Researcher: How does a helical binder grip strands where small hydrophobic patches lie among polar and charged side chains? The target is the UPF0235 protein GCM10007047_12770 from Cerasicoccus arenae.

Target sequence: MALMIRIFASPKASRTEIAGWQEDTLKVRIAAPPVDGQANTELVKFLAKHLGLPKRAVTIVSGEGGRRKVIAVEEMSTTELMAKLPPR

Starting minibinder: SFRRHLRELRREVERSGNRELMRLVNELELARMSPRMQRAIGRIFARIARRIAAAGGRLSEAMIRQIKSVFRVMLDAAAEEANEEEEERRHHQ

In silico complex, binder last:
């Protein structure tokens, strides 16, 4: 079953990294320019690598053109996912 | 395609007899979604439908909660995207 994550993405960072939670939204800094294709590609690549998943398991569901995004994560349990993200 | 996956999802939810999931599916059918969102969500619908079918329409309470959560996030995302498109139209008029 797909797990849904709300993301707030901040482009133009020096490195791509998870910056923690703000309520139910995961803040992620993106080391790519704010051209939607590049920042989105970097975000998906980073999350897949961070979670140990293939890129196909990480999909932007909403917000491709904006900083607020919804991402679906598949091939991972809720317990596994929460263990790889910072505590809330 | 998105519409085929949604029809398949509807059929499996109807077979399960769960009224609350059926109401959410009805909302999903009425929601305005961009072609990009439809492509992303359609695959997820197909997987949920297959999981419901594999359970023989008998859904555990935990599975029902998980499906409801996914549907609610999708509905929220669709509403947010539609609102953003409305604001874009106003700026171009």
């Amino acid at each position: 079953m797909a797990l849904m994550i709300r993301i707030f993405a901040s482009p133009k960072a020096s490195r791509t990294e998870i910056a923690g939670w703000q309520e139910d939204t995961l803040k992620v800094r993106i080391a790519a320019p704010p051209v939607d294709g590049q920042a989105n590609t970097e975000l998906v690549k980073f999350l897949a690598k961070h979670l140990g998943l293939p890129k196909r398991a990480v999909t932007i569901v909403s917000g491709e053109g904006g900083r607020r995004k919804v991402i679906a994560v598949e091939e991972m349990s809720t317990t596994e996912l929460m263990a790889k993200l910072p505590p809330r | 395609s998105f519409r085929r996956h949604l029809r398949e999802l509807r059929r499996e939810v109807e077979r399960s007899g769960n009224r609350e999931l059926m109401r959410l599916v009805n909302e999903l059918e009425l929601a305005r979604m961009s072609p990009r969102m439809q492509r992303a969500i359609g695959r997820i619908f197909a997987r949920i439908a297959r999981r419901i079918a594999a359970a023989g329409g008998r859904l555990s309470e935990a599975m029902i909660r998980q499906i409801k959560s996914v549907f609610r996030v999708m509905l929220d995302a669709a509403a947010e995207e539609a609102n953003e498109e409305e604001e874009e139209r106003r700026h171009h008029q």

Modeller: It has to cover the patches while accommodating the charges, here using helices 3 and 4. All structures and outcomes we discuss are computed, plausible but untested by experiment. Each mutant is compared with the incumbent, the best design so far.

Researcher: Is the binder mutant Q66F+I67M predicted to bind more or less avidly than the start?

Modeller: Less avidly. Both original helix 4 residues rest against target M1, and the mutant has no reliable pose. Either replacement may spoil that fit.

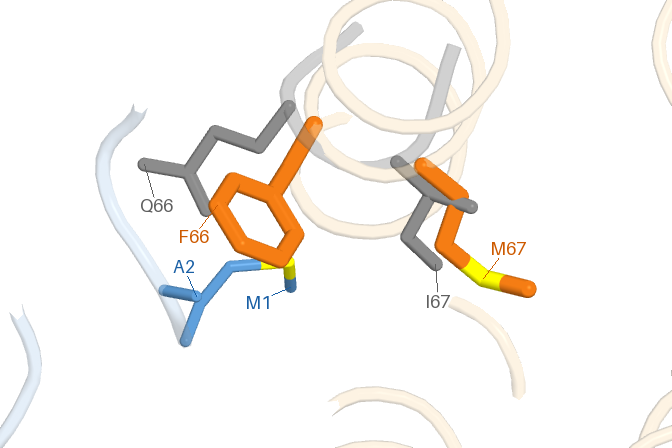
Q66F+I67M overlaid on the earlier pose near target M1 and A2, with old side chains gray, new ones orange and target residues blue. Only one of the repeated predictions is pictured each time, with dashes for its possible hydrogen bonds; the text counts only contacts that most of the models share.

Researcher: Would M37Q give a stronger or weaker binder?

Modeller: Weaker, in the model. M37 on helix 3 lies against target S62, and with glutamine the placement becomes uncertain. A polar amide may suit this spot less than methionine's greasy chain.

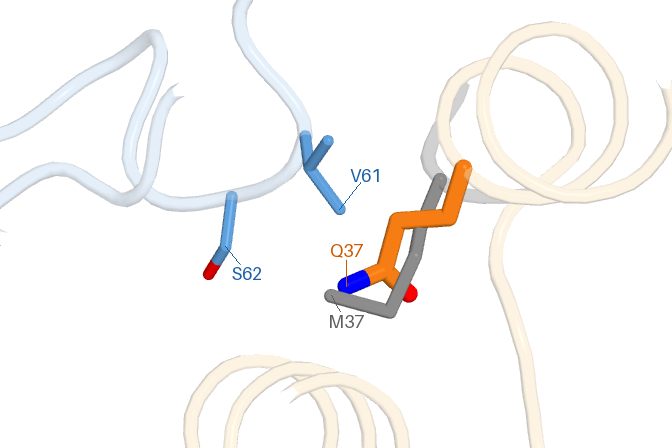
M37Q with target V61 and S62.

Researcher: Is A40F+I67D+E80F beneficial, detrimental or neutral?

Modeller: Predicted to be strongly detrimental, with no dependable pose. Binder A40 grazes target T59, I60 and V61, where a ring may not fit. I67D puts charge where isoleucine meets target M1, and E80F removes the salt bridge partner of target R6. Any could be responsible.

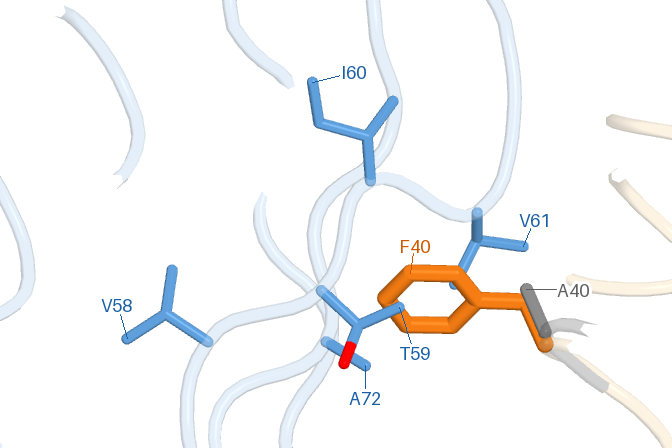
A40F overlaid on the earlier pose near target T59, I60 and V61.

Researcher: Does V70I bind more or less avidly?

Modeller: More avidly, by prediction, so it becomes the incumbent. On helix 4, valine contacts target M4, whereas isoleucine meets M1. The extra carbon probably extends its reach across this hydrophobic patch.

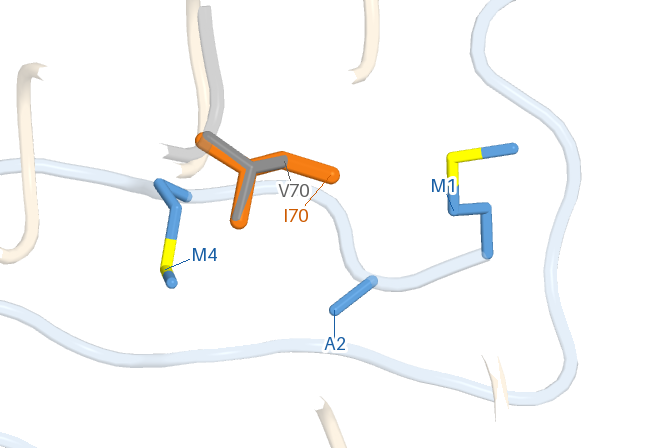
V70I with target M1, A2 and M4.

Researcher: Stronger or weaker with E81D?

Modeller: Computed to be weaker. E81 on helix 4 lies against target S62 and hydrogen bonds to the G63 backbone. Aspartate bonds to S62 instead, and binder M37 loses its S62 contact. The shorter chain apparently cannot reach the loop.

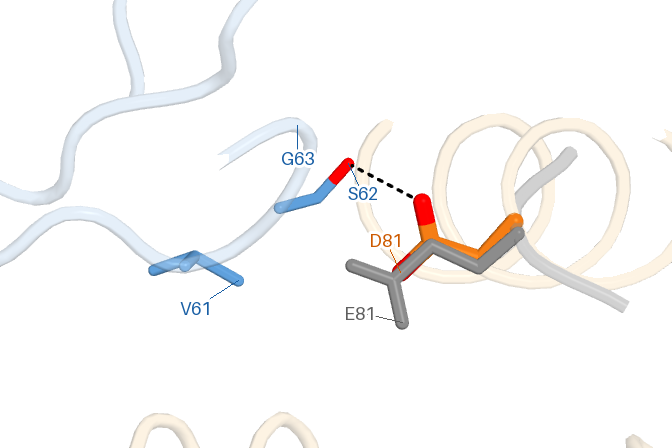
E81D with target V61, S62 and G63.

Researcher: How would you label I44V?

Modeller: Highly detrimental, in the prediction. I44 on helix 3 sits against target A2, and valine leaves no convincing pose. With so small a partner, the binder may have to supply the bulk.

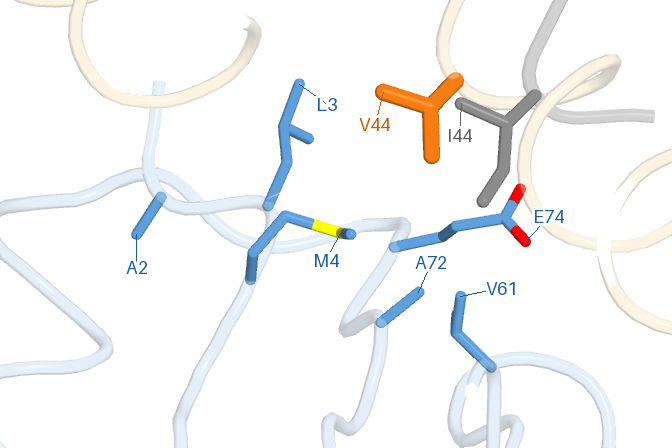
I44V with target A2, M4, V61 and A72.

Researcher: What about the avidity of A40N+I44V+V73M?

Modeller: Predicted to be far lower, again without a trustworthy pose. Besides shortening I44, this puts an amide close to target T59 through V61 and lengthens binder V73, which touches target M4 and V70. I44V alone does comparable harm, so we learn little about the others.

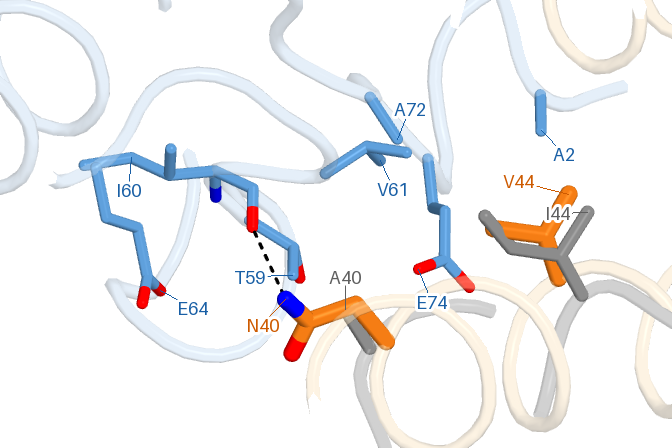
A40N+I44V with target A2, T59, I60 and V61.

Researcher: Would N26R+E27Q strengthen or weaken binding?

Modeller: Weaken it, the model suggests. These helix 2 positions have no lasting target contact before or after. The binder becomes more positive, but the contacts do not explain the loss.

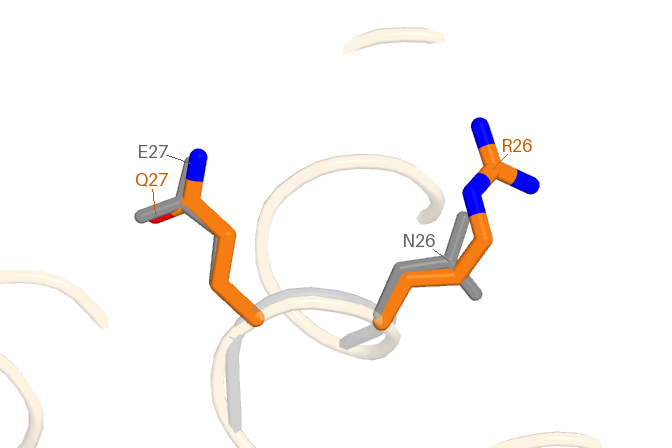
N26R+E27Q, with the old binder overlaid on the new pose and no target residue close enough to draw.

Researcher: Which label fits R51K+V73M+A77G?

Modeller: Predicted beneficial, and all three carry forward. K51 on helix 3 keeps arginine's contact with target M1. On helix 4, M73 adds target I5 and R6 to valine's M4 and V70, while G77 still brushes target S62 but no longer V70. Binder E81 gains packing against target G63, and binder M74 loses its packing against M4. Methionine's reach across the strands is an appealing explanation, but it is not isolated.

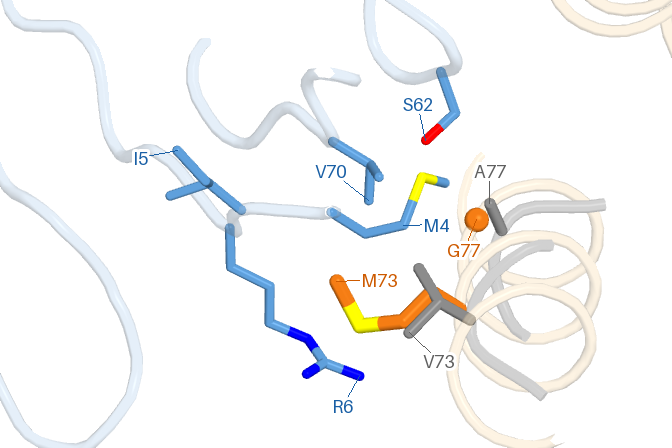
V73M+A77G with target M4, I5, R6, S62 and V70.

Researcher: More or less avid with M73F?

Modeller: About equally avid, as modelled, so M73 stays. Phenylalanine covers the same target residues, M4, I5, R6 and V70, suggesting that either large hydrophobic side chain serves.

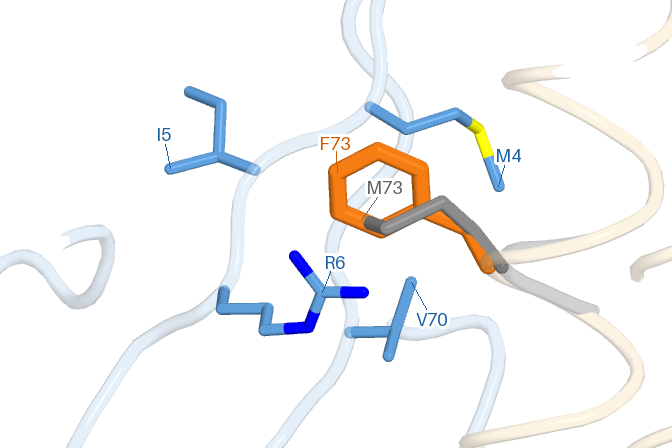
M73F with target M4, I5, R6 and V70.

Researcher: Does I41Y make a stronger or weaker binder?

Modeller: A much weaker one is predicted. I41 on helix 3 nestles against target V61, and the tyrosine mutant cannot be placed reliably. Its ring and hydroxyl may not fit this aliphatic contact.

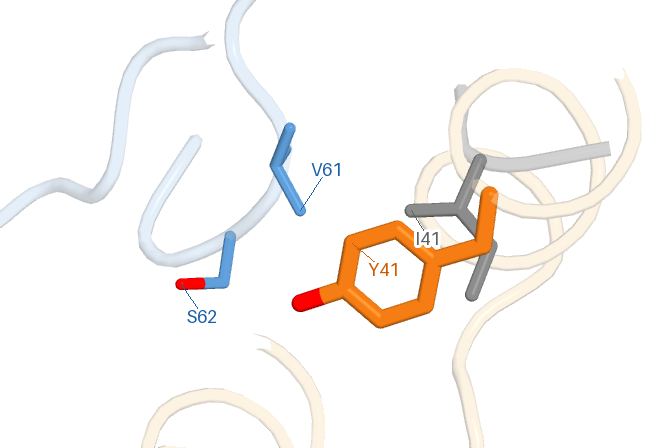
I41Y overlaid on the earlier pose near target V61 and S62.

Researcher: Is G42A helpful, harmful or neutral?

Modeller: Helpful, by prediction, and it joins the incumbent. Neither residue touches the target consistently. Alanine favors helices more than glycine does, so it may steady helix 3 between I41 and I44.

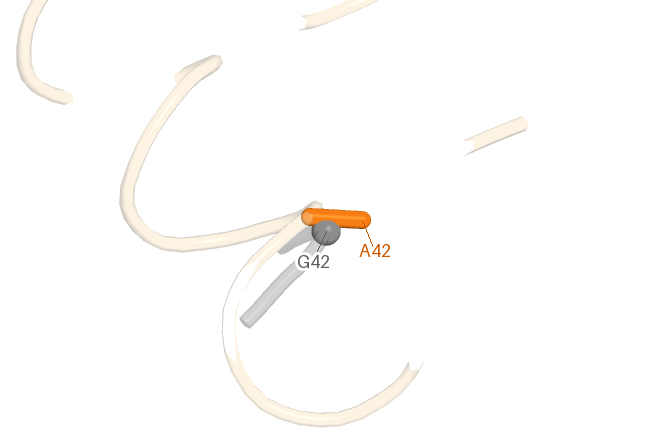
G42A, with no target residue close enough to draw.

Researcher: How avidly does V25I+I48G bind?

Modeller: Far less avidly, in the model. Position 25 on helix 2 stays off the interface. I48 on helix 3 leans on target M1, which glycine hardly reaches. Lost packing and a looser helix are plausible causes, though V25I may contribute.

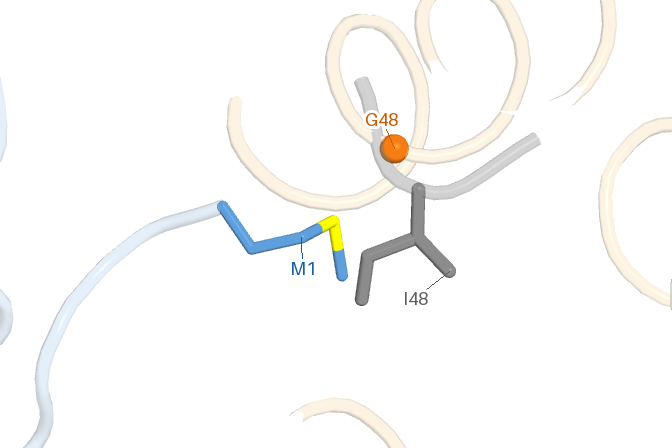
I48G with target M1.

Researcher: Stronger or weaker with R36K+M37F+R43Q?

Modeller: Predicted to be much weaker, with no settled pose. On the incumbent's helix 3, R36 forms a salt bridge with target E64, M37 covers V61 and S62, and R43 skims T59. Lysine keeps the charge with different geometry, phenylalanine is more rigid, and glutamine is uncharged. Their effects cannot be separated.

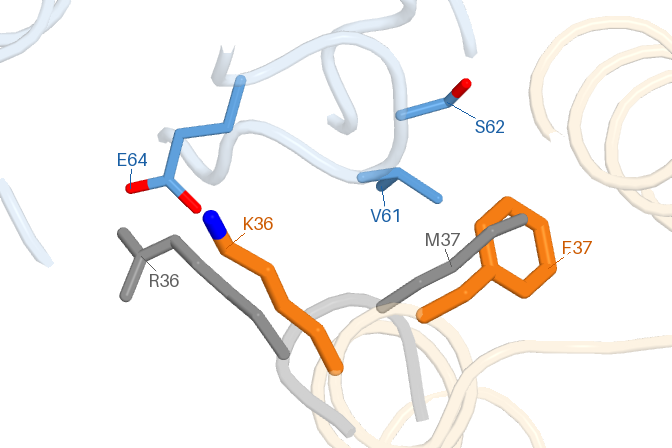
R36K+M37F with target V61, S62 and E64.

Researcher: What label does M74I+E80Q get?

Modeller: Beneficial, as computed, and both are kept. On helix 4, I74 lightly touches target V61 as well as the M4 that methionine grazes. Q80 settles against target R68, which glutamate only skims. Either closer fit may help, and position 80 apparently can do without its charge.

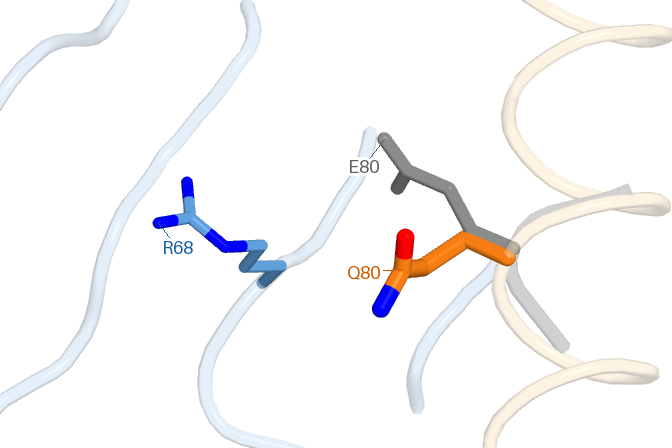
E80Q with target R68.

Researcher: On this incumbent, is I44V more or less avid?

Modeller: Less avid, by prediction, though the drop is smaller than before. Valine only grazes target A2, where isoleucine packs, again suggesting that length matters.

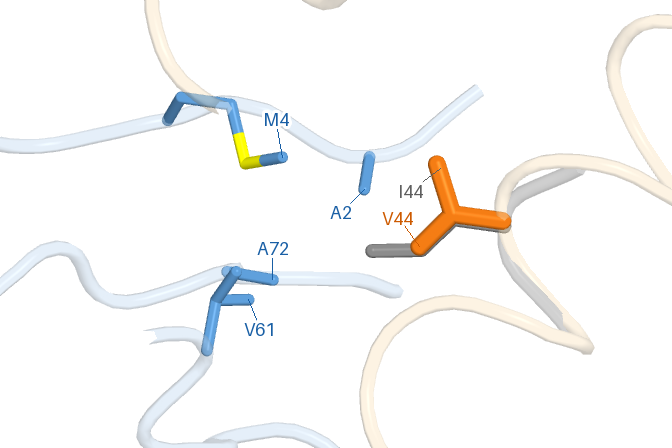
I44V with target A2, M4, V61 and A72.

Researcher: Would M73G+H91F bind more strongly or weakly?

Modeller: More weakly, the model says. Glycine gives up target I5 and R6 and retains only faint contact with M4 and V70, although binder I70 gains target A2. Position 91, late in helix 4, has no steady contact either way. Losing methionine's coverage is the likelier cause.

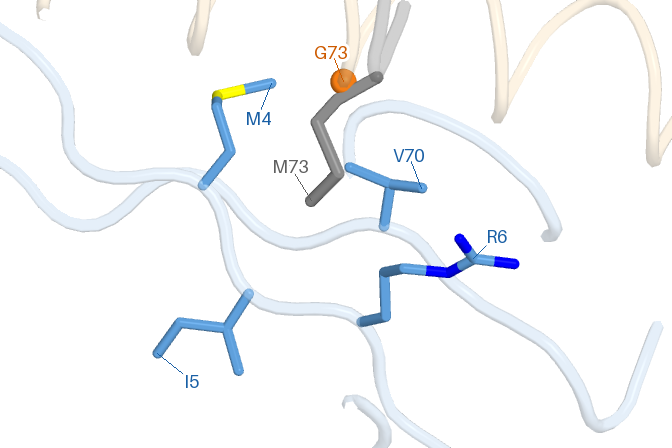
M73G with target M4, I5, R6 and V70.

Researcher: Which design is best overall?

Modeller: The one combining G42A+R51K+V70I+V73M+M74I+A77G+E80Q. It is predicted to bind far better than the start, with a confidently modelled interface.

Final sequence: SFRRHLRELRREVERSGNRELMRLVNELELARMSPRMQRAIARIFARIARKIAAAGGRLSEAMIRQIKSIFRMILDGAAQEANEEEEERRHHQ

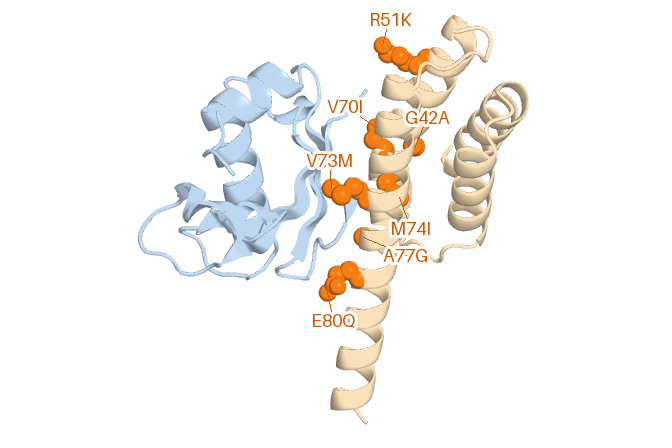
The final complex, with the target pale blue, the binder pale orange and side chains that differ from the start as orange spheres.

Researcher: What does this target want from a binder?

Modeller: The predictions favor hydrophobic side chains of the right size. Binder I48, I67 and I70, together with Q66, surround target M1, and I70 also reaches M4. I44 meets target A2, while M37 and I41 cover V61. Position 73 suits methionine or phenylalanine, spanning target M4 through R6 and V70.

Around these, the final model pairs binder R43 and R47 with target E74, and binder D76 with target R6, though no mutant tests those salt bridges alone. Binder R36 lies against target E64, and Q80 against R68. Glutamate is favored at 81, where it reaches the target G63 backbone, and alanine at 42, probably for the helix's sake.

The predictions argue against shortening I44 or E81, or placing glutamine at 37 or tyrosine at 41. Glycine at 48 or 73 and extra bulk at 40 also look risky, although that evidence comes only from combined substitutions.